Target sequence, proteasome lid subunit RPN8/RPN11 (JAMM motif) from Paenibacillus: MTTFACISIRQSVLRQLQHYCCDKLPLESCGLLFGAQAVAGEAAGTPLITRFVPIDNIAEDPKRRFVMQPQQLISALYNQTRGGDDGDALLGIAHAHPAGAAVPSREDLASLWHTLPSHWILSAAGHQEGSPPQLRAYRYSREGGDVIAQPLVIRIVPGT

Starting binder sequence, an 81-residue minibinder: QRRRRRRRMRRRLRKYMRRIEEAADYMDLEELMRFILEVLDEFMEEAEDEGLDTEEAFEEFSSGAMKFMERWAKRKRRRRR

Computed backbone of the complex, before any changes:
């Protein structure tokens, strides 16, 4: 019996993420997720994603890969650190699989981002049939020489 | 004059990128990201003070930093084998 770690996301941010990913089909979309590590109340110790920053995918093969546009990426990180005391933490990266399952690829596991707290994958495999995107979140950990994806339990928090 | 400002910008950029390269082997990803952003802040302040094209400076720094981070990540994976 294994209990997975949790990660929370505001409903409004989740909707923004889903809409952005669908708007970019058939290309892989990507972006950064920011938020708070600990919040007062019942979710103490559970990270809460409060902001999604979409970033252009400049990969040479954007239907199957993503490469975040460097200036947008650095700008998002830089603006976060300059946001004063209201700045929030980089909690994850999100990207879409236009046709594949919401499972990390070998390239996803090899990225420089593997140590971030969460990795969100939206699968649009049923999009042409009208199905909503399927969403999974993972935390990657190194086991010996390999990176292993551990599922996270996603909790959706009503926005206010 | 644009060419002169661009040459100064690139000379300064090489100095700041060298700082990152020399420190990075002792850092994990979170430490490296924080350090790069600190160096960016210093670079942008100098660029503004010297009258450089700050939009171009930011673009050049960002591209250089990401290329370095990709190389750094490859080195870290190889050494951990």
């Amino acid at each position: 019996m294994t209990t997975f770690a949790c990660i929370s996301i505001r409903q409004s941010v989740l909707r923004q993420l889903q809409h952005y990913c669908c708007d970019k089909l058939p290309l892989e979309s990507c972006g950064l997720l920011f938020g708070a590590q600990a919040v007062a109340g019942e979710a103490a110790g559970t990270p809460l994603i409060t902001r999604f920053v979409p970033i252009d995918n400049i990969a040479e093969d954007p239907k199957r890969r993503f490469v975040m546009q460097p200036q947008q990426l650095i700008s998002a990180l830089y603006n976060q650190t300059r946001g004063g005391d209201d700045g929030d933490a980089l909690l994850g990266i999100a990207h879409a699989h236009p046709a594949g399952a919401a499972v990390p690829s070998r390239e996803d596991l090899a990225s420089l981002w593997h140590t971030l707290p969460s990795h969100w994958i939206l699968s649009a495999a049923g999009h042409q049939e009208g199905s909503p995107p399927q969403l999974r979140a993972y935390r990657y950990s190194r086991e010996g020489g390999d990176v292993i994806a551990q599922p996270l339990v996603i909790r959706i928090v009503p926005g206010t | 004059q644009r060419r002169r400002r661009r040459r100064r910008m690139r000379r300064r950029l090489r100095k700041y990128m060298r700082r990152i390269e020399e420190a990075a082997d002792y850092m994990d990803l979170e430490e490296l990201m924080r350090f790069i952003l600190e160096v960016l802040d210093e670079f942008m302040e100098e660029a503004e003070d010297e009258g450089l094209d700050t939009e171009e400076a930011f673009e050049e720094f960002s591209s250089g930093a990401m290329k370095f981070m990709e190389r750094w990540a490859k080195r870290k994976r190889r050494r951990r084998r």

The site comprised a target helix spanning Pro70 to Arg82, strand residues Leu90 and Arg142, and the segment from Ala110 to Trp113. The binder met it with its second and third helices.

All structures and outcomes were computed, and none was confirmed by experiment. Every change was made in the binder, and each mutant was compared with its parent, the best design up to that point.

## Mutant 1: Phe58His and Met66Phe

In helix 3, Phe58 had rested against target Gln71, Ile74 and Ser75, and Met66 against target Pro70 and Leu73. Relative to the parent, the changes gave a poorer predicted binder. The mutant could not be placed reliably on the target. A more polar ring at 58 or a stiffer one at 66 may have disturbed the packing.

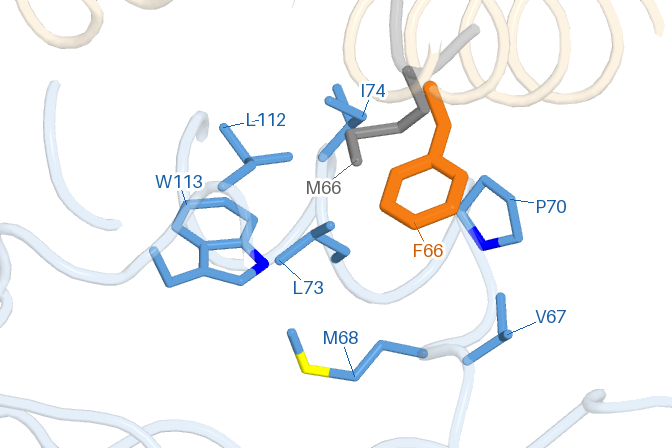
Met66Phe near target Pro70, Leu73 and Ile74, with the old side chain gray, the new one orange and target residues blue. Dashes in these pictures mark polar contacts in a single prediction; the discussion ignores those that don't recur across predictions.

## Mutant 2: Asp41Lys and Glu70Asp

Asp41, in helix 2, had packed against and hydrogen-bonded to target Tyr78 and formed a salt bridge with target Arg82. Glu70, in helix 3, had touched target Leu112. Predicted binding deteriorated sharply, and no dependable binding mode emerged. Lysine probably replaced attraction to target Arg82 with repulsion, although the two changes were not separated.

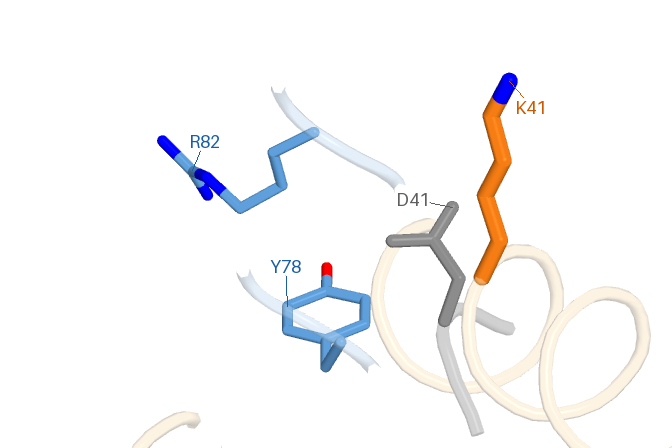
Asp41Lys with target Tyr78 and Arg82.

## Mutant 3: Met33Glu and Leu37Ala

In helix 2, Met33 had contacted target Leu77, Leu90 and Trp113, and Leu37 had contacted target Leu77 and Tyr78. Predicted affinity was severely compromised, and the binder's placement became uncertain. Burying a charge and shortening a leucine could each have spoiled the fit to this hydrophobic patch.

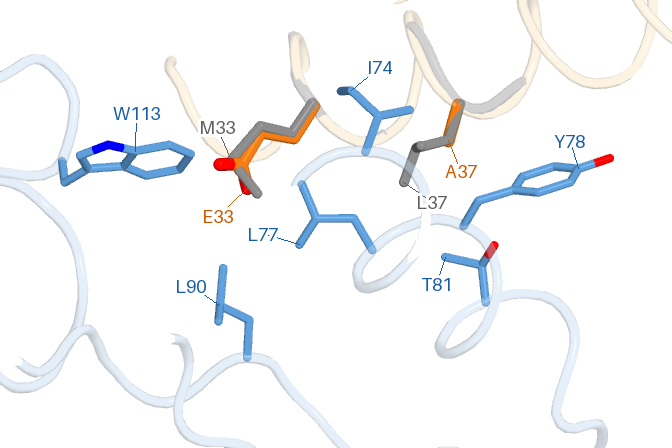
Met33Glu and Leu37Ala laid onto the parent's pose, near target Leu77, Tyr78, Leu90 and Trp113.

## Mutant 4: Phe58His and Arg77Met

Phe58 had covered target Gln71, Ile74 and Ser75, while Arg77, late in helix 3, had hydrogen-bonded to the backbone of target Ala110. The mutant was predicted to hold the target far more loosely than the parent did, with no clear docking arrangement. Methionine's side chain cannot donate that bond, and a second loss involving histidine suggested that position 58 preferred a nonpolar ring, though neither change was isolated.

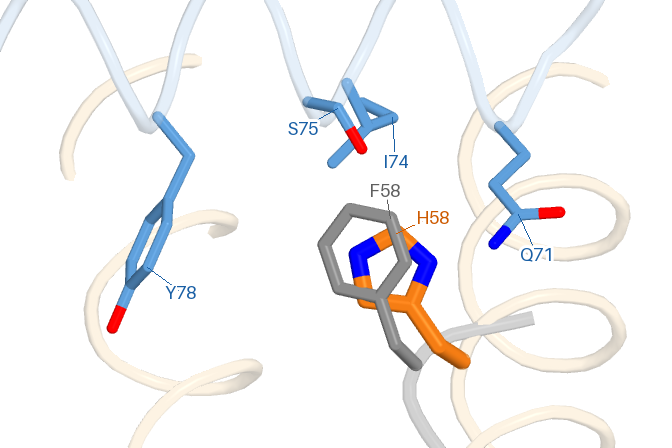
Phe58His with target Gln71, Ile74, Ser75 and Tyr78.

## Mutant 5: Glu59Lys and Arg81Gln

Glu59, in helix 3, had met target Gln71 through packing and a backbone hydrogen bond, whereas the terminal Arg81 had no lasting contact. The changes rendered the binder stickier toward the target in the prediction, and both were carried forward. Lys59 kept the same contacts, and Gln81 grazed target Gly145. Altered charge distribution may have helped, but the contacts did not explain the gain.

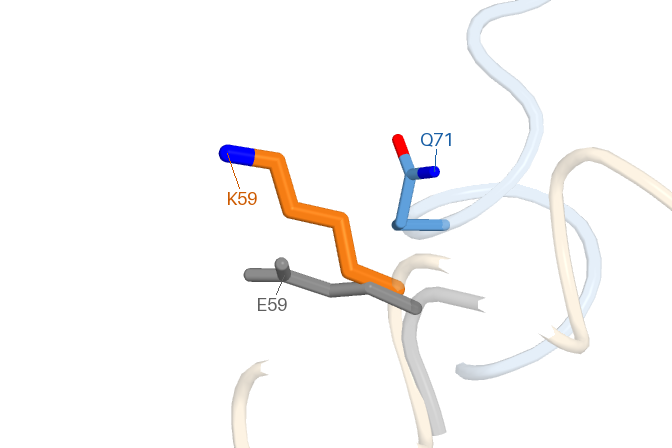
Glu59Lys with target Gln71.

## Mutant 6: Lys59Asn and Glu70Ile

Lys59 had lain against target Gln71 with a backbone hydrogen bond, and Glu70 had only brushed target Leu112 in this parent. Of the two designs, the mutant was predicted to bind much more weakly. Both new residues preserved those contacts, but binder Ser62 lost its packing against target Pro70. So small a shift did not readily account for the loss.

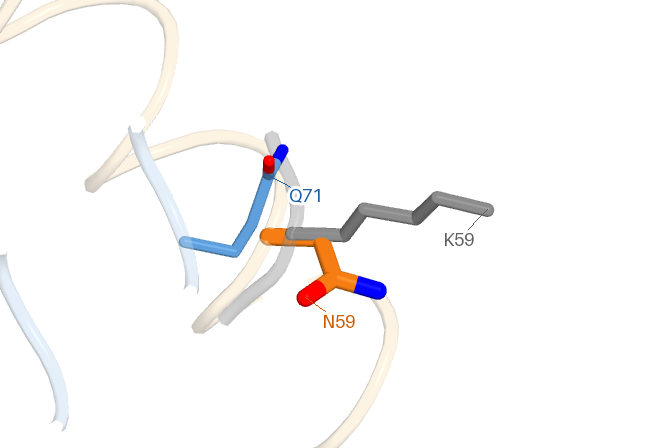
Lys59Asn with target Gln71.

## Mutant 7: Glu38Asp

Glu38, in helix 2, had made no persistent contact with the target. Relative to the parent, the change gave a far better predicted binder and was retained. Asp38 also stayed clear of the target. However, binder Leu37 gained packing against target Thr81, binder Leu40 eased off target Tyr78, and binder Lys59 lost its backbone hydrogen bond. The shorter acid may have acted indirectly, by adjusting how helix 2 sat.

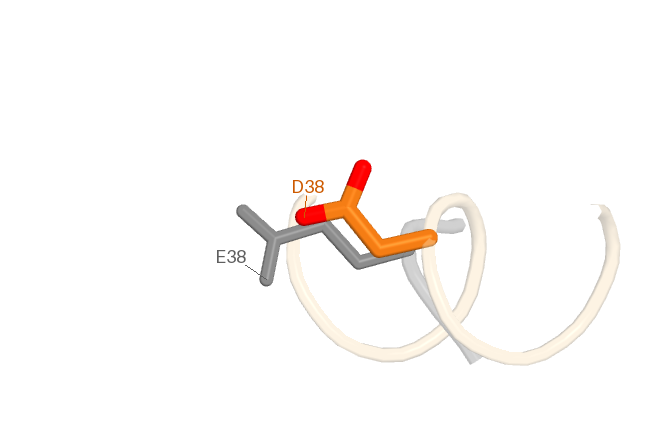
Glu38Asp, with no target residue near enough to be drawn.

## Mutant 8: Asp41Asn and Glu70Lys

Asp41 had engaged target Tyr78 and Arg82, and Glu70 had lightly touched target Leu112. Computed binding deteriorated greatly, leaving no trustworthy model of the complex. Asparagine resembles aspartate in size but cannot form a salt bridge, which suggested that the charge mattered. The charge reversal at 70 may also have contributed.

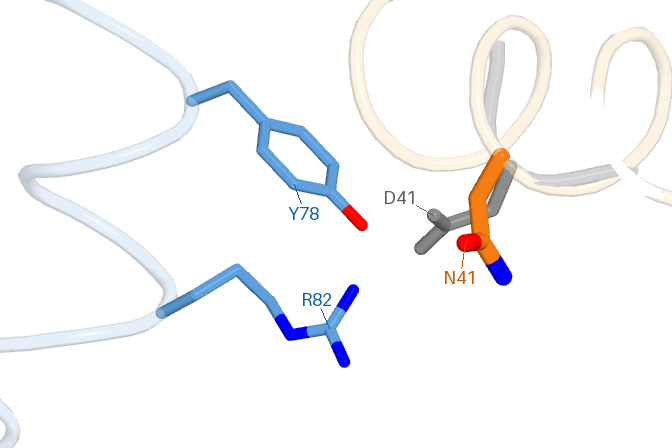
Asp41Asn laid onto the parent's pose, with target Tyr78 and Arg82.

## Mutant 9: Leu40Val and Lys59Arg

Leu40, in helix 2, had skimmed target Ile74 and Tyr78, and Lys59 had leaned on target Gln71. Predicted affinity was heavily compromised. Val40 packed against target Tyr78, while Arg59 scarcely reached target Gln71. Valine's low helix propensity or the looser contact at 59 could have been responsible.

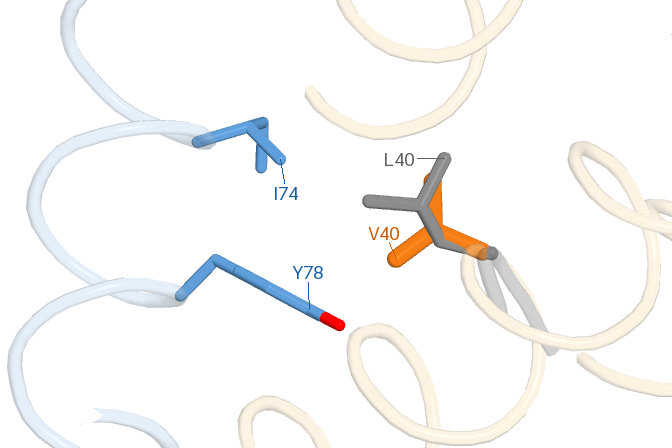
Leu40Val with target Ile74 and Tyr78.

## Mutant 10: Asp41Met

Asp41 had supplied a hydrogen bond to target Tyr78 and a salt bridge to target Arg82. After this change, the binder was expected to grip the target far more loosely than the parent did, and its position was unresolved. This single change isolated the importance of Asp41, probably because a nonpolar side chain could replace neither polar interaction.

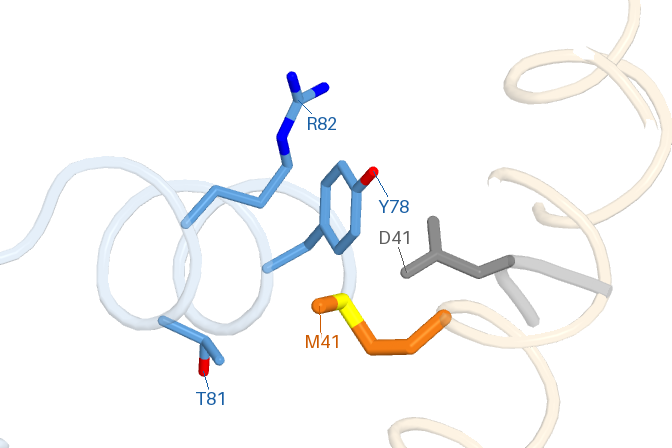
Asp41Met with target Tyr78, Thr81 and Arg82.

## Mutant 11: Glu30Met and Ala73Asn

Glu30, in helix 2, had lacked a stable contact, and Ala73, in helix 3, had sat against target Leu112. The changes made the modelled binder stickier toward the target, and both were kept.

Met30 brushed target Leu90 and Leu116, and binder Leu29 gained packing against the latter. Asn73 stayed on target Leu112 and hydrogen-bonded to the backbone of target Ala110, where binder Arg77 traded its own bond for packing. Binder Leu37 lost its packing against target Thr81. Wider hydrophobic coverage, the amide's new bond, or both may have helped.

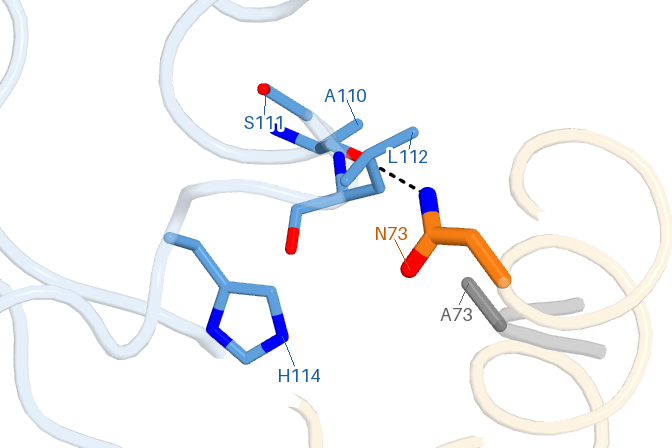
Ala73Asn with target Ala110, Ser111, Leu112 and His114.

## Mutant 12: Asp41Tyr and Glu70Tyr

Asp41 had bonded to target Tyr78 and Arg82, and Glu70 had rested on target Leu112. Compared with the parent, the mutant was predicted to bind more weakly. Tyr41 packed against target Tyr78, and both Tyr70 and binder Trp72 against target Leu112. Aromatic packing apparently did not make up for the missing hydrogen bond and salt bridge.

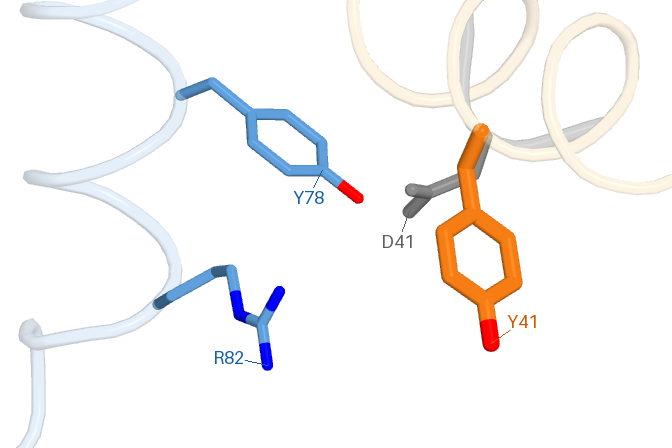
Asp41Tyr with target Tyr78 and Arg82.

## Mutant 13: Arg8Leu

Arg8, in helix 1, had formed no regular contact with the target. The change gave a predicted binder equivalent to the parent and was not adopted. Leu8 was likewise outside the interface, which probably explained the tolerance.

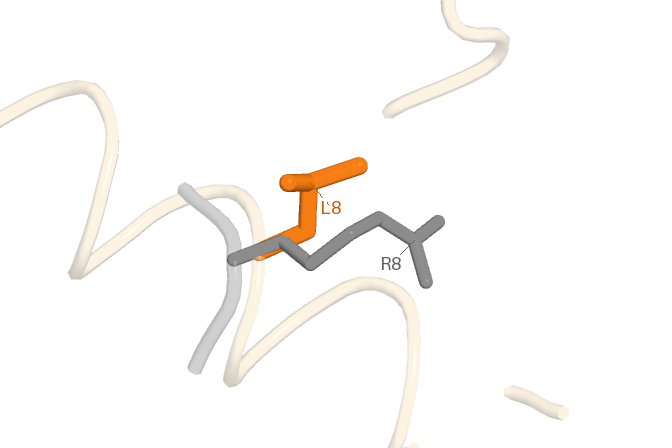
Arg8Leu, with no target residue near enough to be drawn.

## Mutant 14: Glu70Gln

Glu70 had lain against target Leu112. Predicted binding remained comparable, and the parent was kept. Gln70 preserved that contact, while binder Met66 gained packing against target Met68 and binder Met33 lost it against target Trp113. The charge at 70 thus seemed dispensable, as would suit a contact with leucine.

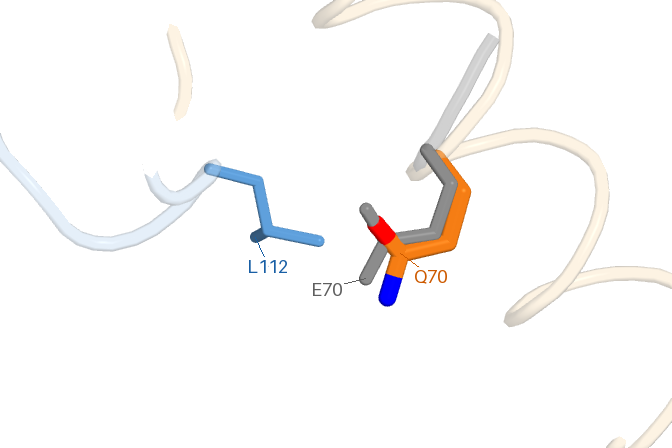
Glu70Gln with target Leu112.

## Mutant 15: Leu40Gly

Leu40 had packed against target Tyr78 in this parent. Predicted affinity was essentially unaltered, and the change was not retained. Gly40 hardly touched that tyrosine. Binder Leu37 and Asp41 gained backbone hydrogen bonds with it, while Asp41 lost its earlier bond and packing there but kept its salt bridge. The rearrangement may have offset removal of the leucine.

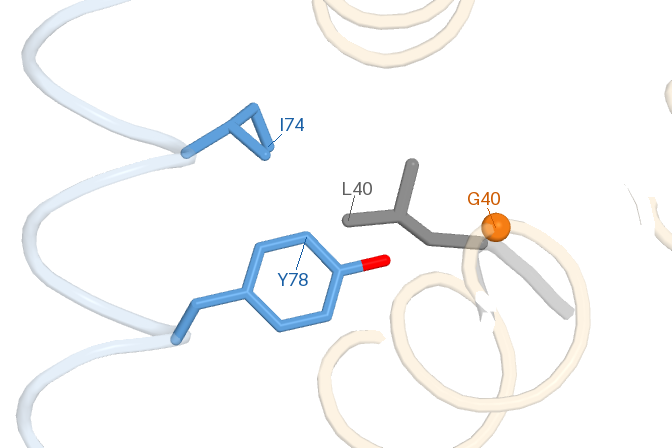
Leu40Gly with target Ile74 and Tyr78.

## Mutant 16: Asp41Gln and Glu70Thr

Asp41 had held target Tyr78 and Arg82, and Glu70 had contacted target Leu112. The mutant was predicted to hold on much more loosely than the parent. Gln41 made only a hydrogen bond to target Arg82, and Thr70 had no consistent contact. A neutral amide was probably a poor substitute for the charge pair, though lost packing at 70 may have added to the cost.

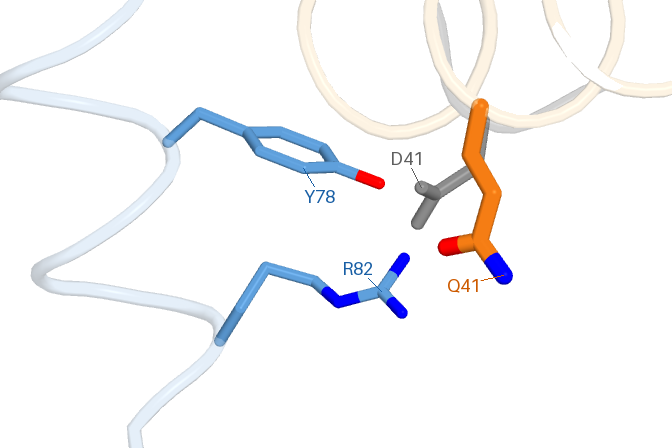
Asp41Gln with target Tyr78 and Arg82.

## Mutant 17: Glu55Asp

Glu55, in helix 3, had made no sustained target contact. Mutant and parent were predicted to bind about equally, so the parent stood. Asp55 kept the charge and stayed off the target, presumably leaving the interface undisturbed.

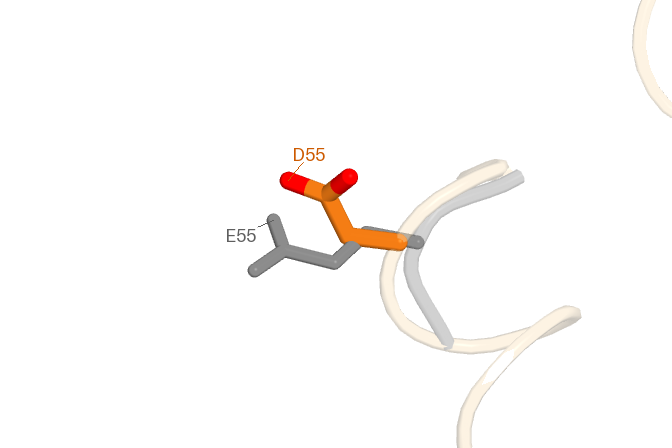
Glu55Asp, with no target residue near enough to be drawn.

## Final design and target preferences

Mutant 11 was the best design overall, with far better predicted binding than the start and a confidently modelled interface. It carried Glu30Met, Glu38Asp, Glu59Lys, Ala73Asn and Arg81Gln.

Final binder sequence: QRRRRRRRMRRRLRKYMRRIEEAADYMDLMELMRFILDVLDEFMEEAEDEGLDTEEAFKEFSSGAMKFMERWNKRKRRRRQ

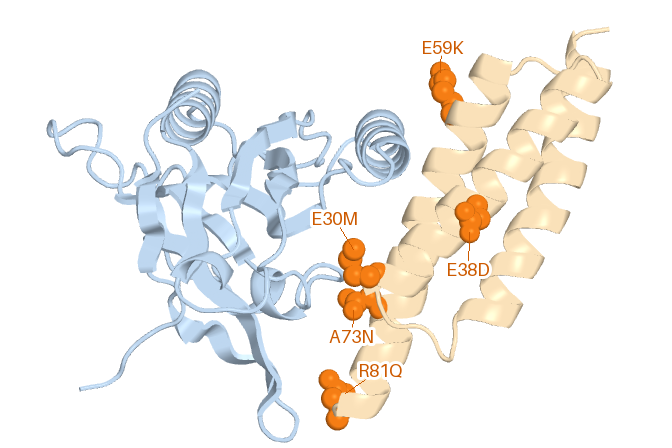
The final complex, with the target pale blue, the binder pale orange and side chains that differ from the start as orange spheres.

The predictions favored aspartate at binder position 41, facing target Tyr78 and Arg82, beside a hydrophobic face. On that face, binder Leu29, Met33 and Leu37 covered the patch around target Leu77, Leu90 and Trp113, while binder Phe58 and Met66, with the small Ser62, covered target Pro70 to Ser75. Evidence for these packing residues came only from contacts and paired changes. Aspartate was also favored at binder position 38, despite lacking direct contact. Binder Lys59 with Gln81, and Met30 with Asn73, were favored as pairs, the asparagine offering a hydrogen bond to the target backbone.

The binder tolerated Leu8, Gly40, Asp55 and Gln70. The predictions disfavored every mutant that replaced Asp41, as well as those that paired a charge at 33 with a shortened side chain at 37, placed histidine at 58, or carried asparagine or arginine at 59.